# Loop substitutions in a nanobody against an acidic phage protein

A surface rich in aspartate and glutamate is a difficult one to bind. Carboxylates hold water strongly, so a binder that covers them must offer hydrogen bonds or opposite charge in return, while also finding nonpolar surface to rest against. The target here, a phage protein from unclassified Candidatus Gracilibacteria (possibly a single domain of it), posed this problem for a 124-residue nanobody.

Target sequence: MKEAELYTNYLSKLEEALVQENMDNIDYIVETLYTSGLSENDMDKIDDILHEATLFLEFGEEEYKETALDLITDFKN

Starting nanobody: QVQLQESGGGLVQAGGSLKLSCTASGLTFSYYRMGWFRQIARKKREFVASIGGFTGSTNYLDSVKGRFIISRDDAKNTLYLQMNSLKPEDTAVYYCAARIGFRSVTSEEYYAYWGQGTQVTVSS

The predicted pose of the binder on its target:
Amino acid sequence: MKEAELYTNYLSKLEEALVQENMDNIDYIVETLYTSGLSENDMDKIDDILHEATLFLEFGEEEYKETALDLITDFKN
Amino acid sequence: QVQLQESGGGLVQAGGSLKLSCTASGLTFSYYRMGWFRQIARKKREFVASIGGFTGSTNYLDSVKGRFIISRDDAKNTLYLQMNSLKPEDTAVYYCAARIGFRSVTSEEYYAYWGQGTQVTVSS
């Protein structure tokens, strides 16, 4: 229950940060999820999202942001 | 662009130690999971160890656990592998590699950037 709430809350915050291109907040959220102690199964569910968000942090290209946003939307639905 | 450069290889007697280094440029080092792979002559490269960028979490090939220690110094953009109690079967070319993401940390296919390799030879 608490891990699922952490996940969902932080993914929604990541979505907002990506839309705003708030690089500091994206960085904070990505690090927080990676260090959160989630199981391998739970990390595997969000690994693609975190991967694209980190590519956006590294390279700043719109494609990475748009892919991360699409993946978050797909995850929530 | 992205370059990874290994150093510290050489010839050592069984039971000895070596410390490998890998310097990285052209990437934001803290974002990357770093790994060491090795290629024993005419074999597929095998995973040796990895260390996470954000977490510092480590994974090791079972046969090197307790003998090898992976570490990183993000201020120097440098990855290390301390290799202790070396055995002749550790003889290989050792490669530094970098990736983003967490899926299948032992699978070489996820590592986007690779060094040229450094030879480690352990004599009996």
């Amino acid at each position: 229950m608490k891990e699922a709430e952490l996940y969902t809350n932080y993914l929604s915050k990541l979505e907002e940060a990506l839309v705003q291109e708030n690089m500091d907040n994206i960085d904070y959220i990505v690090e927080t999820l990676y260090t959160s102690g989630l199981s391998e199964n739970d990390m595997d569910k969000i690994d693609d999202i975190l991967h694209e968000a980190t590519l956006f942090l590294e390279f700043g290209e719109e494609e990475y942001k748009e892919t991360a946003l699409d993946l978050i939307t797909d995850f929530k639905n | 662009q992205v370059q990874l450069q290994e150093s510290g290889g050489g010839l050592v007697q069984a039971g000895g130690s070596l410390k490998l280094s890998c310097t990285a440029s052209g990437l934001t080092f803290s974002y990357y999971r770093m790994g060491w792979f090795r290629q024993i002559a005419r074999k597929k490269r095998e995973f040796v160890a990895s260390i996470g960028g954000f977490t510092g979490s480590t994974n090791y090939l079972d046969s090197v656990k307790g003998r090898f220690i992976i570490s990183r110094d993000d201020a120097k953009n440098t990855l290390y592998l301390q290799m202790n109690s070396l055995k002749p079967e550790d003889t290989a070319v050792y490669y530094c590699a970098a990736r983003i993401g967490f899926r299948s940390v032992t699978s070489e296919e996820y590592y986007a950037y690779w060094g040229q390799g450094t030879q480690v030879t352990v004599s009996s």

Every structure and every effect on binding described here was computed, and none was measured. Residues are numbered sequentially along each chain, without an antibody numbering scheme. All swaps were in the binder, and each variant was built on and compared with the best design so far, called the reference.

## The CDR loops

The first variant, S30R+F54Y+G101Y, was less likely to bind than the starting design, by the model. It altered all three loops, but neither it nor the starting design could be placed reliably on the target, so no contacts explained the difference.

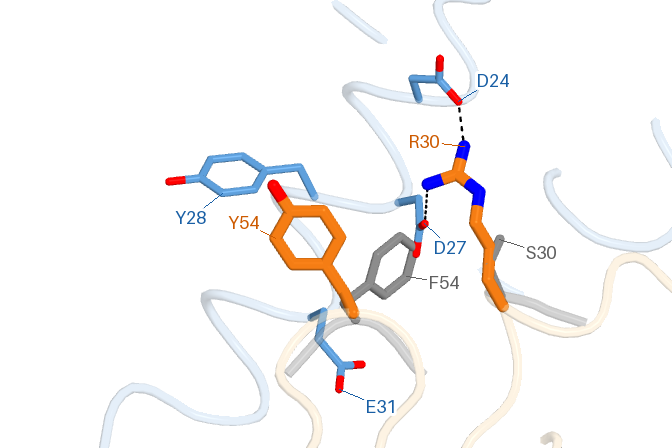
F54Y and S30R near target D24, D27, Y28 and E31, with the old binder laid onto the new pose; old side chains are gray, new ones orange and target residues blue. Only one of the repeated predictions is pictured each time, with dashes for its possible hydrogen bonds; the text goes by what most predictions agree on, which may be fewer bonds.

Y31F was predicted to bind more weakly. It removed a hydroxyl from CDR1, and the binder's position remained uncertain.

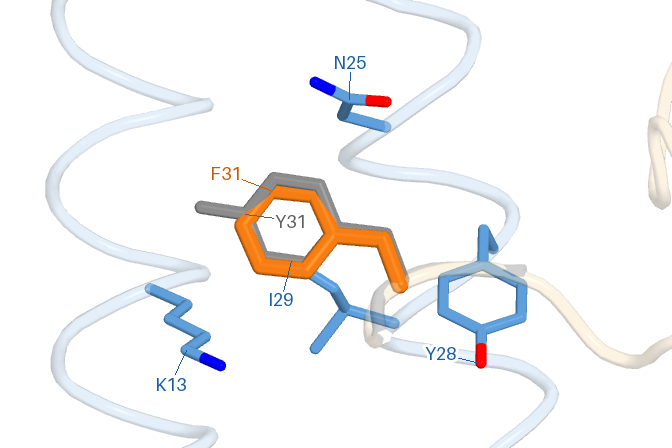
Y31F near target K13, N25, Y28 and I29, with the old binder laid onto the new pose.

For F54Y+G101Y+Y110A, the modelled likelihood of binding fell. Adding tyrosines to CDR2 and CDR3 while removing one later in CDR3 produced no defined interface.

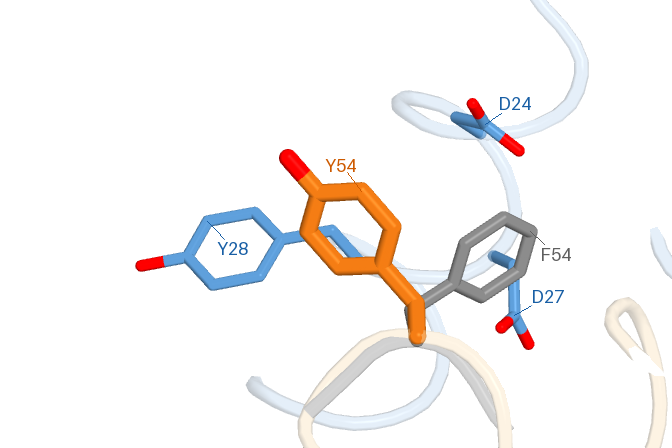
F54Y near target D24, D27 and Y28, with the old binder laid onto the new pose.

Y31R+I100L+F102R gave weaker predicted binding. Arginines might be expected to suit an acidic target, but exchanging these aromatic rings for positive charge did not settle the binder on a site.

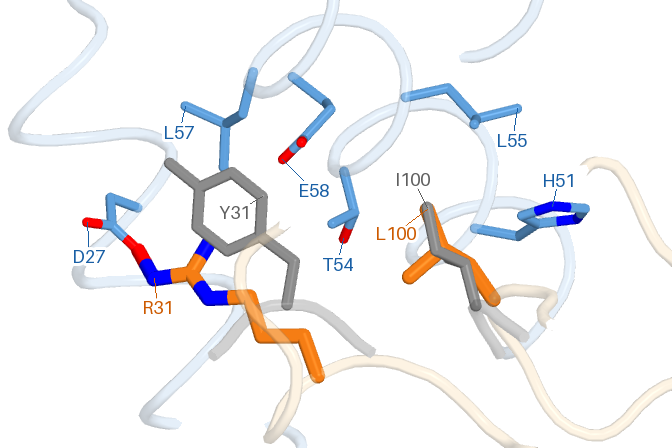
Y31R and I100L near target D27, H51, T54, L55, L57 and E58.

The model judged Y32K+I100T+G101H less likely to bind. These more polar loops also lacked a dependable placement.

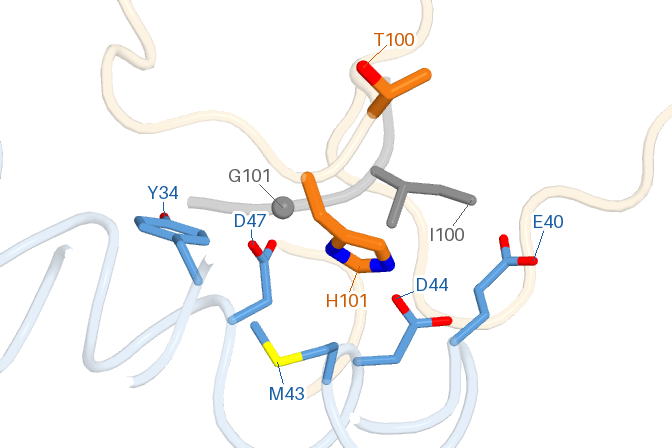
G101H and I100T near target Y34, E40, M43, D44 and D47, with the old binder laid onto the new pose.

Y32N+G101T+R103E was expected to bind more weakly. Reversing a CDR3 charge could have repelled the acidic target, although no trustworthy structure supported that inference.

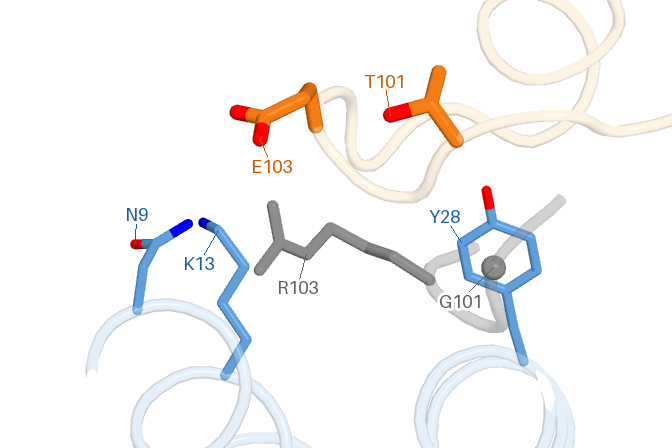
R103E and G101T near target N9, K13 and Y28, with the old binder laid onto the new pose.

F102L lowered the predicted chance of binding. The swap kept this CDR3 position hydrophobic but removed its ring, and the interface stayed unresolved.

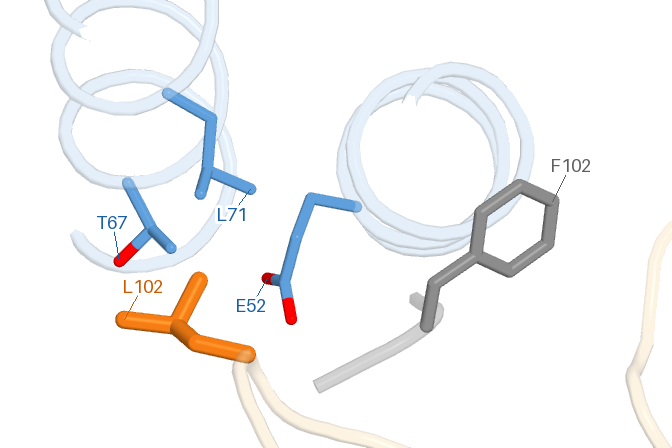
F102L near target E52, T67 and L71, with the old binder laid onto the new pose.

## The helical face around target Y34

R33E+F54Y+G101Y was far more likely to bind, by the model, and became the reference. The binder now took a defined position on the target's helices. In CDR2, Y54 lay against target V30, E31, Y34 and T54 and hydrogen-bonded to T54. In CDR3, Y101 supplied a ring against target Y34 where glycine had offered no side chain.

Binder E33, in CDR1, made no persistent target contact. The same tyrosines had appeared in less favorable variants that kept R33, which suggested an indirect role for R33E, perhaps in arranging the loops. Those variants carried other swaps, however, and R33E was never tested alone.

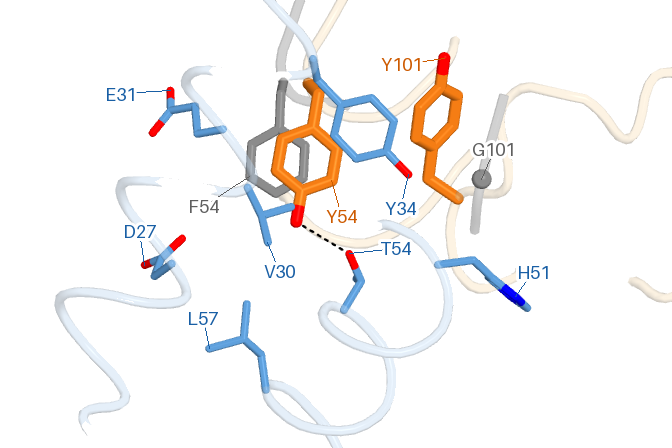
F54Y and G101Y near target D27, V30, E31, Y34, H51, T54 and L57.

With Y31Q, binding became much less likely in the model. In the reference, binder Y31 rested against target D27, T54, L57 and E58; with glutamine, the complex could no longer be placed with confidence. A flexible amide probably could not replace the broad face of the ring.

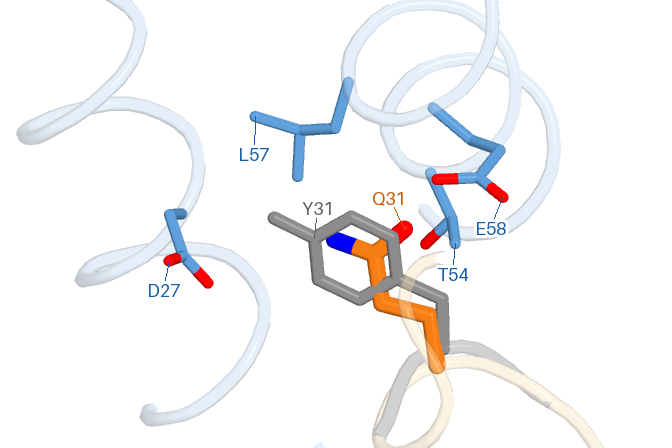
Y31Q near target D27, T54, L57 and E58, with the variant laid onto the earlier design's pose.

Y54F+Y101G+V105I was predicted to bind much more weakly. Binder F54 kept target E31 and Y34 but lost V30 and T54, including the hydrogen bond. G101 only grazed target Y34 and H51, and I105, like the valine before it, made no lasting contact.

The interface also rearranged. Binder I100 gained packing and a backbone hydrogen bond with target H51, and F102 reached target Y34. Meanwhile, binder Y31 lost target D27, I100 lost target F59, and S104 lost its hydrogen bond to target D47. The result suggested that the tyrosines helped set the binder's position, without separating their contributions.

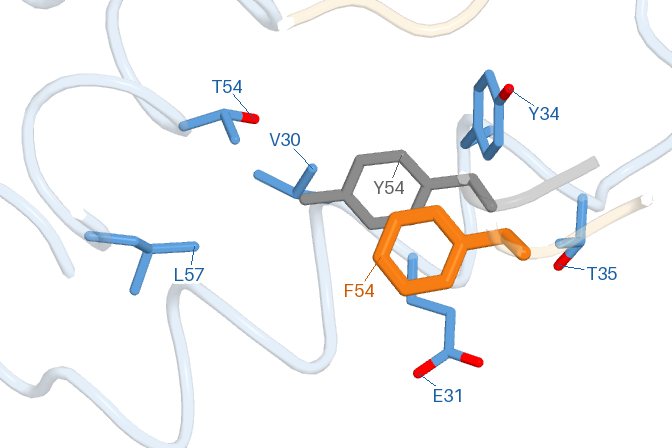
Y54F near target V30, E31, Y34, T35, T54 and L57.

## The carboxylates and neighboring aromatic contacts

S30R+R99M+S104G was predicted to bind more tightly and was carried forward as the reference. Binder S30 had made no steady contact, whereas R30 formed salt bridges from CDR1 to target D27 and E31. In CDR3, position 99 had no regular target partner before or after, and G104 gave up the serine's hydrogen bond to target D47. The new charge pairing was a plausible source of the gain, though no variant isolated it.

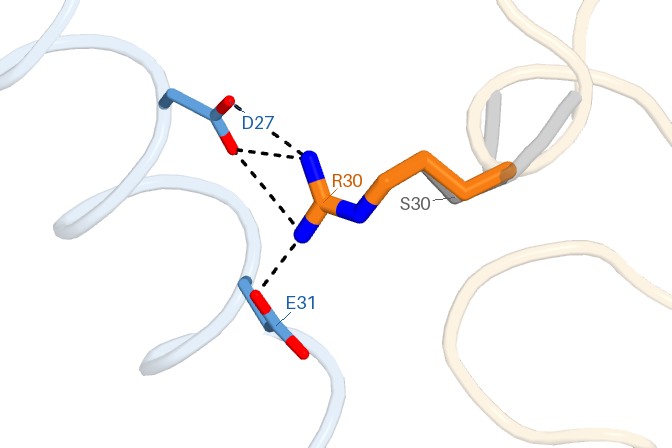
S30R near target D27 and E31.

Y101D sharply reduced the modelled likelihood of binding. Tyrosine had packed against target Y34, while aspartate only brushed Y34 and H51. Binder Y31 lost its packing and hydrogen bond with target D27, Y54 shifted its hydrogen bond from target T54 to D27, and I100 picked up target H51. This lone swap thus disturbed all three loops, probably by removing a supporting ring and bringing negative charge to an acidic surface.

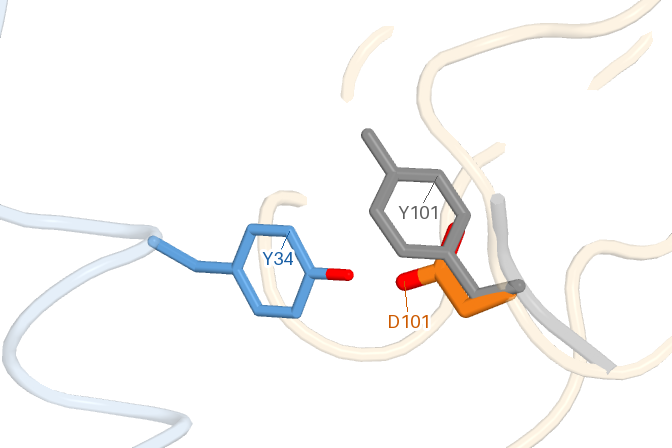
Y101D beside target Y34.

By the model, Y31F+R103G+Y113P was far less likely to bind. It had no reliable placement. Phenylalanine could not make the hydrogen bond from binder Y31 to target D27, and glycine removed the CDR3 arginine that had lain along target M43 and D47 and formed salt bridges with D44 and D47. Binder Y113 had only skimmed target F59, although proline there could have strained the backbone. Any of these changes might have contributed.

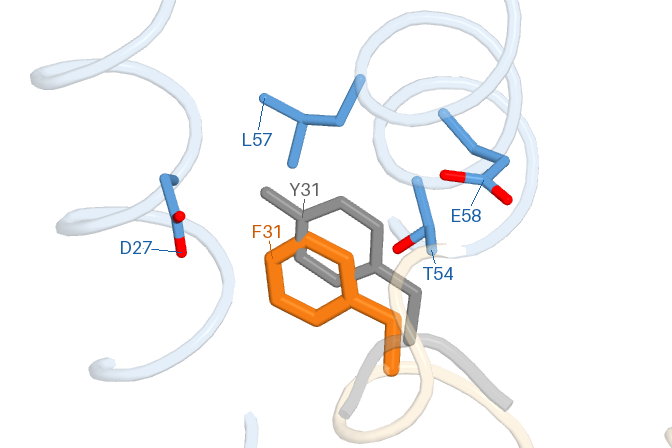
Y31F near target D27, T54, L57 and E58, with the variant laid onto the earlier design's pose.

Much weaker binding was predicted for Y101W+F102I+Y113H. Binder W101 still packed against target Y34, but I102 retained only a marginal contact with target H51, where phenylalanine had covered both D47 and H51. H113 lost the faint contact with target F59. Elsewhere, binder Y31 no longer packed against target D27, nor I100 against target T54. Branched isoleucine may have fitted the histidine poorly, or the larger tryptophan may have displaced its neighbors.

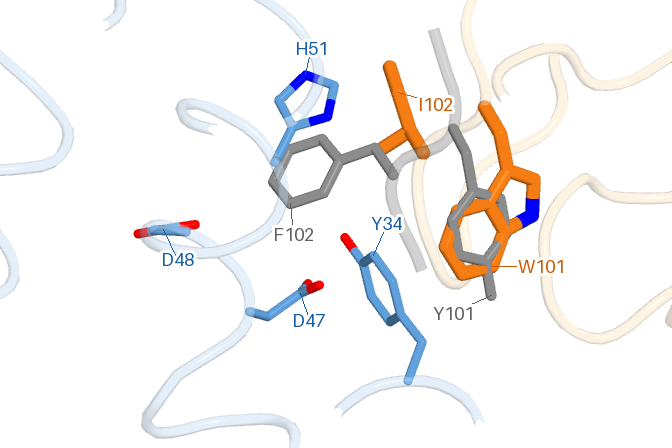
F102I and Y101W near target Y34, D47, D48 and H51.

Y54I+F102Y+R103I was expected to bind more weakly. Binder I54 stayed against target E31 and Y34 but lost V30 and T54, along with the hydrogen bond. Y102 kept the phenylalanine's contacts and added packing and a hydrogen bond with target D48. I103 preserved packing on target M43 and D47 but could not form the salt bridges to D44 and D47. The losses apparently outweighed any benefit from the added hydroxyl.

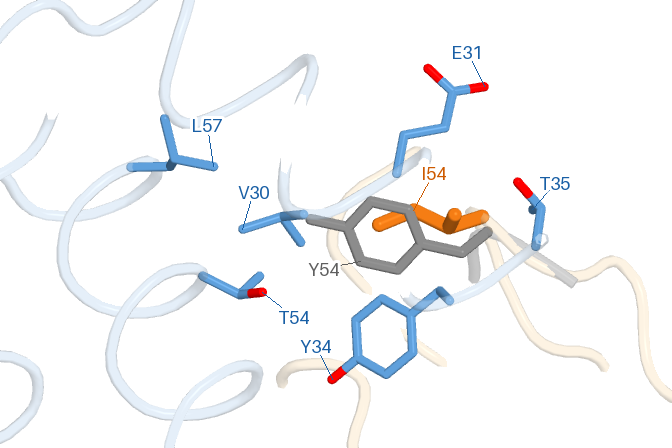
Y54I near target V30, E31, Y34, T35, T54 and L57.

The predicted chance of binding dropped steeply with Y31F+Y32K+F102L. The binder's position became uncertain. The variant removed the Y31 hydroxyl that bonded to target D27, the Y32 side chain that packed against and hydrogen-bonded to target E58, and the F102 ring at target D47 and H51. Lysine could in principle pair with E58, but it did not rescue this combination.

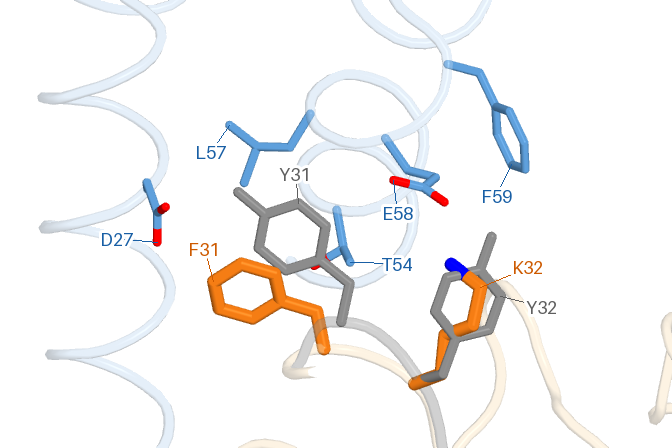
Y31F and Y32K near target D27, T54, L57, E58 and F59, with the variant laid onto the earlier design's pose.

## The CDR2 backbone

G53P was predicted to bind more tightly and became the reference. Neither glycine nor proline touched the target consistently, and neighboring binder Y54 lost its packing on target V30 and T54 and its hydrogen bond to T54. The contacts therefore did not explain the gain. Proline may have stiffened CDR2 in a suitable shape.

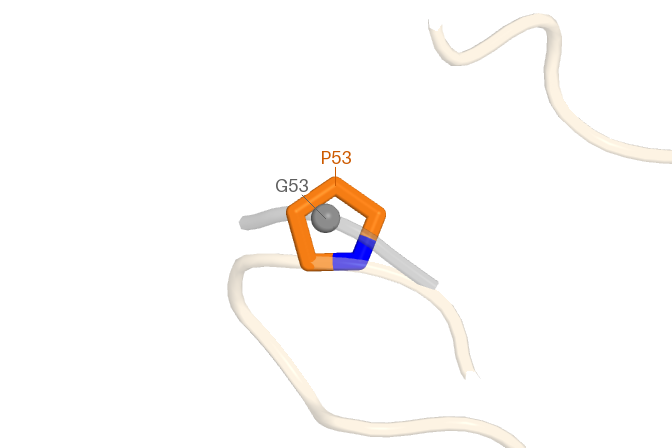
G53P in the binder, with no target residue close enough to be drawn.

## The complete interface

The best design overall carried S30R+R33E+G53P+Y54 in place of F54 across CDR1 and CDR2, and R99M+G101Y+S104G in CDR3. It had a confidently modelled interface and was far more likely to bind than the starting design, by the model.

Final nanobody: QVQLQESGGGLVQAGGSLKLSCTASGLTFRYYEMGWFRQIARKKREFVASIGPYTGSTNYLDSVKGRFIISRDDAKNTLYLQMNSLKPEDTAVYYCAAMIYFRGVTSEEYYAYWGQGTQVTVSS

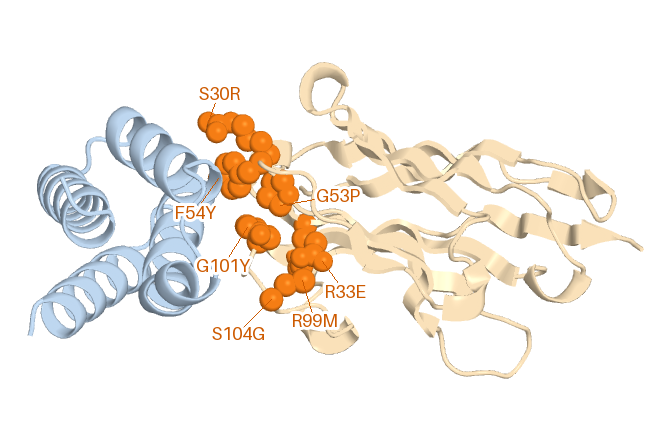
The whole final complex, with the target pale blue, the binder pale orange and side chains that differ from the start shown as orange spheres.

The predictions favored aromatic and hydrophobic side chains across the helical face. Binder Y31 covered target D27, T54, L57 and E58, while Y54 and Y101 met target Y34. Binder I100 lay against target T54, L55, E58 and F59, and F102 against target D47, D48 and H51. The clearest evidence supported the tyrosines at 31 and 101, where lone swaps were very costly.

Around this core, the model favored partners for the carboxylates. Binder R30 paired with target D27 and E31, R103 paired with target E40, D44 and D47, and T28 and Y32 hydrogen-bonded to target E58. It also preferred proline at binder position 53, and the designs with a defined interface all carried E33, although neither residue made steady target contact.

The predictions argued against glutamine at binder position 31 and aspartate at 101. Less certainly, since the swaps mostly came in groups, they disfavored losing R103 or replacing the rings at 32, 54 and 102 with nonaromatic side chains. On this acidic target, the favored design placed positive charge within reach of carboxylates and kept its aromatic contacts intact.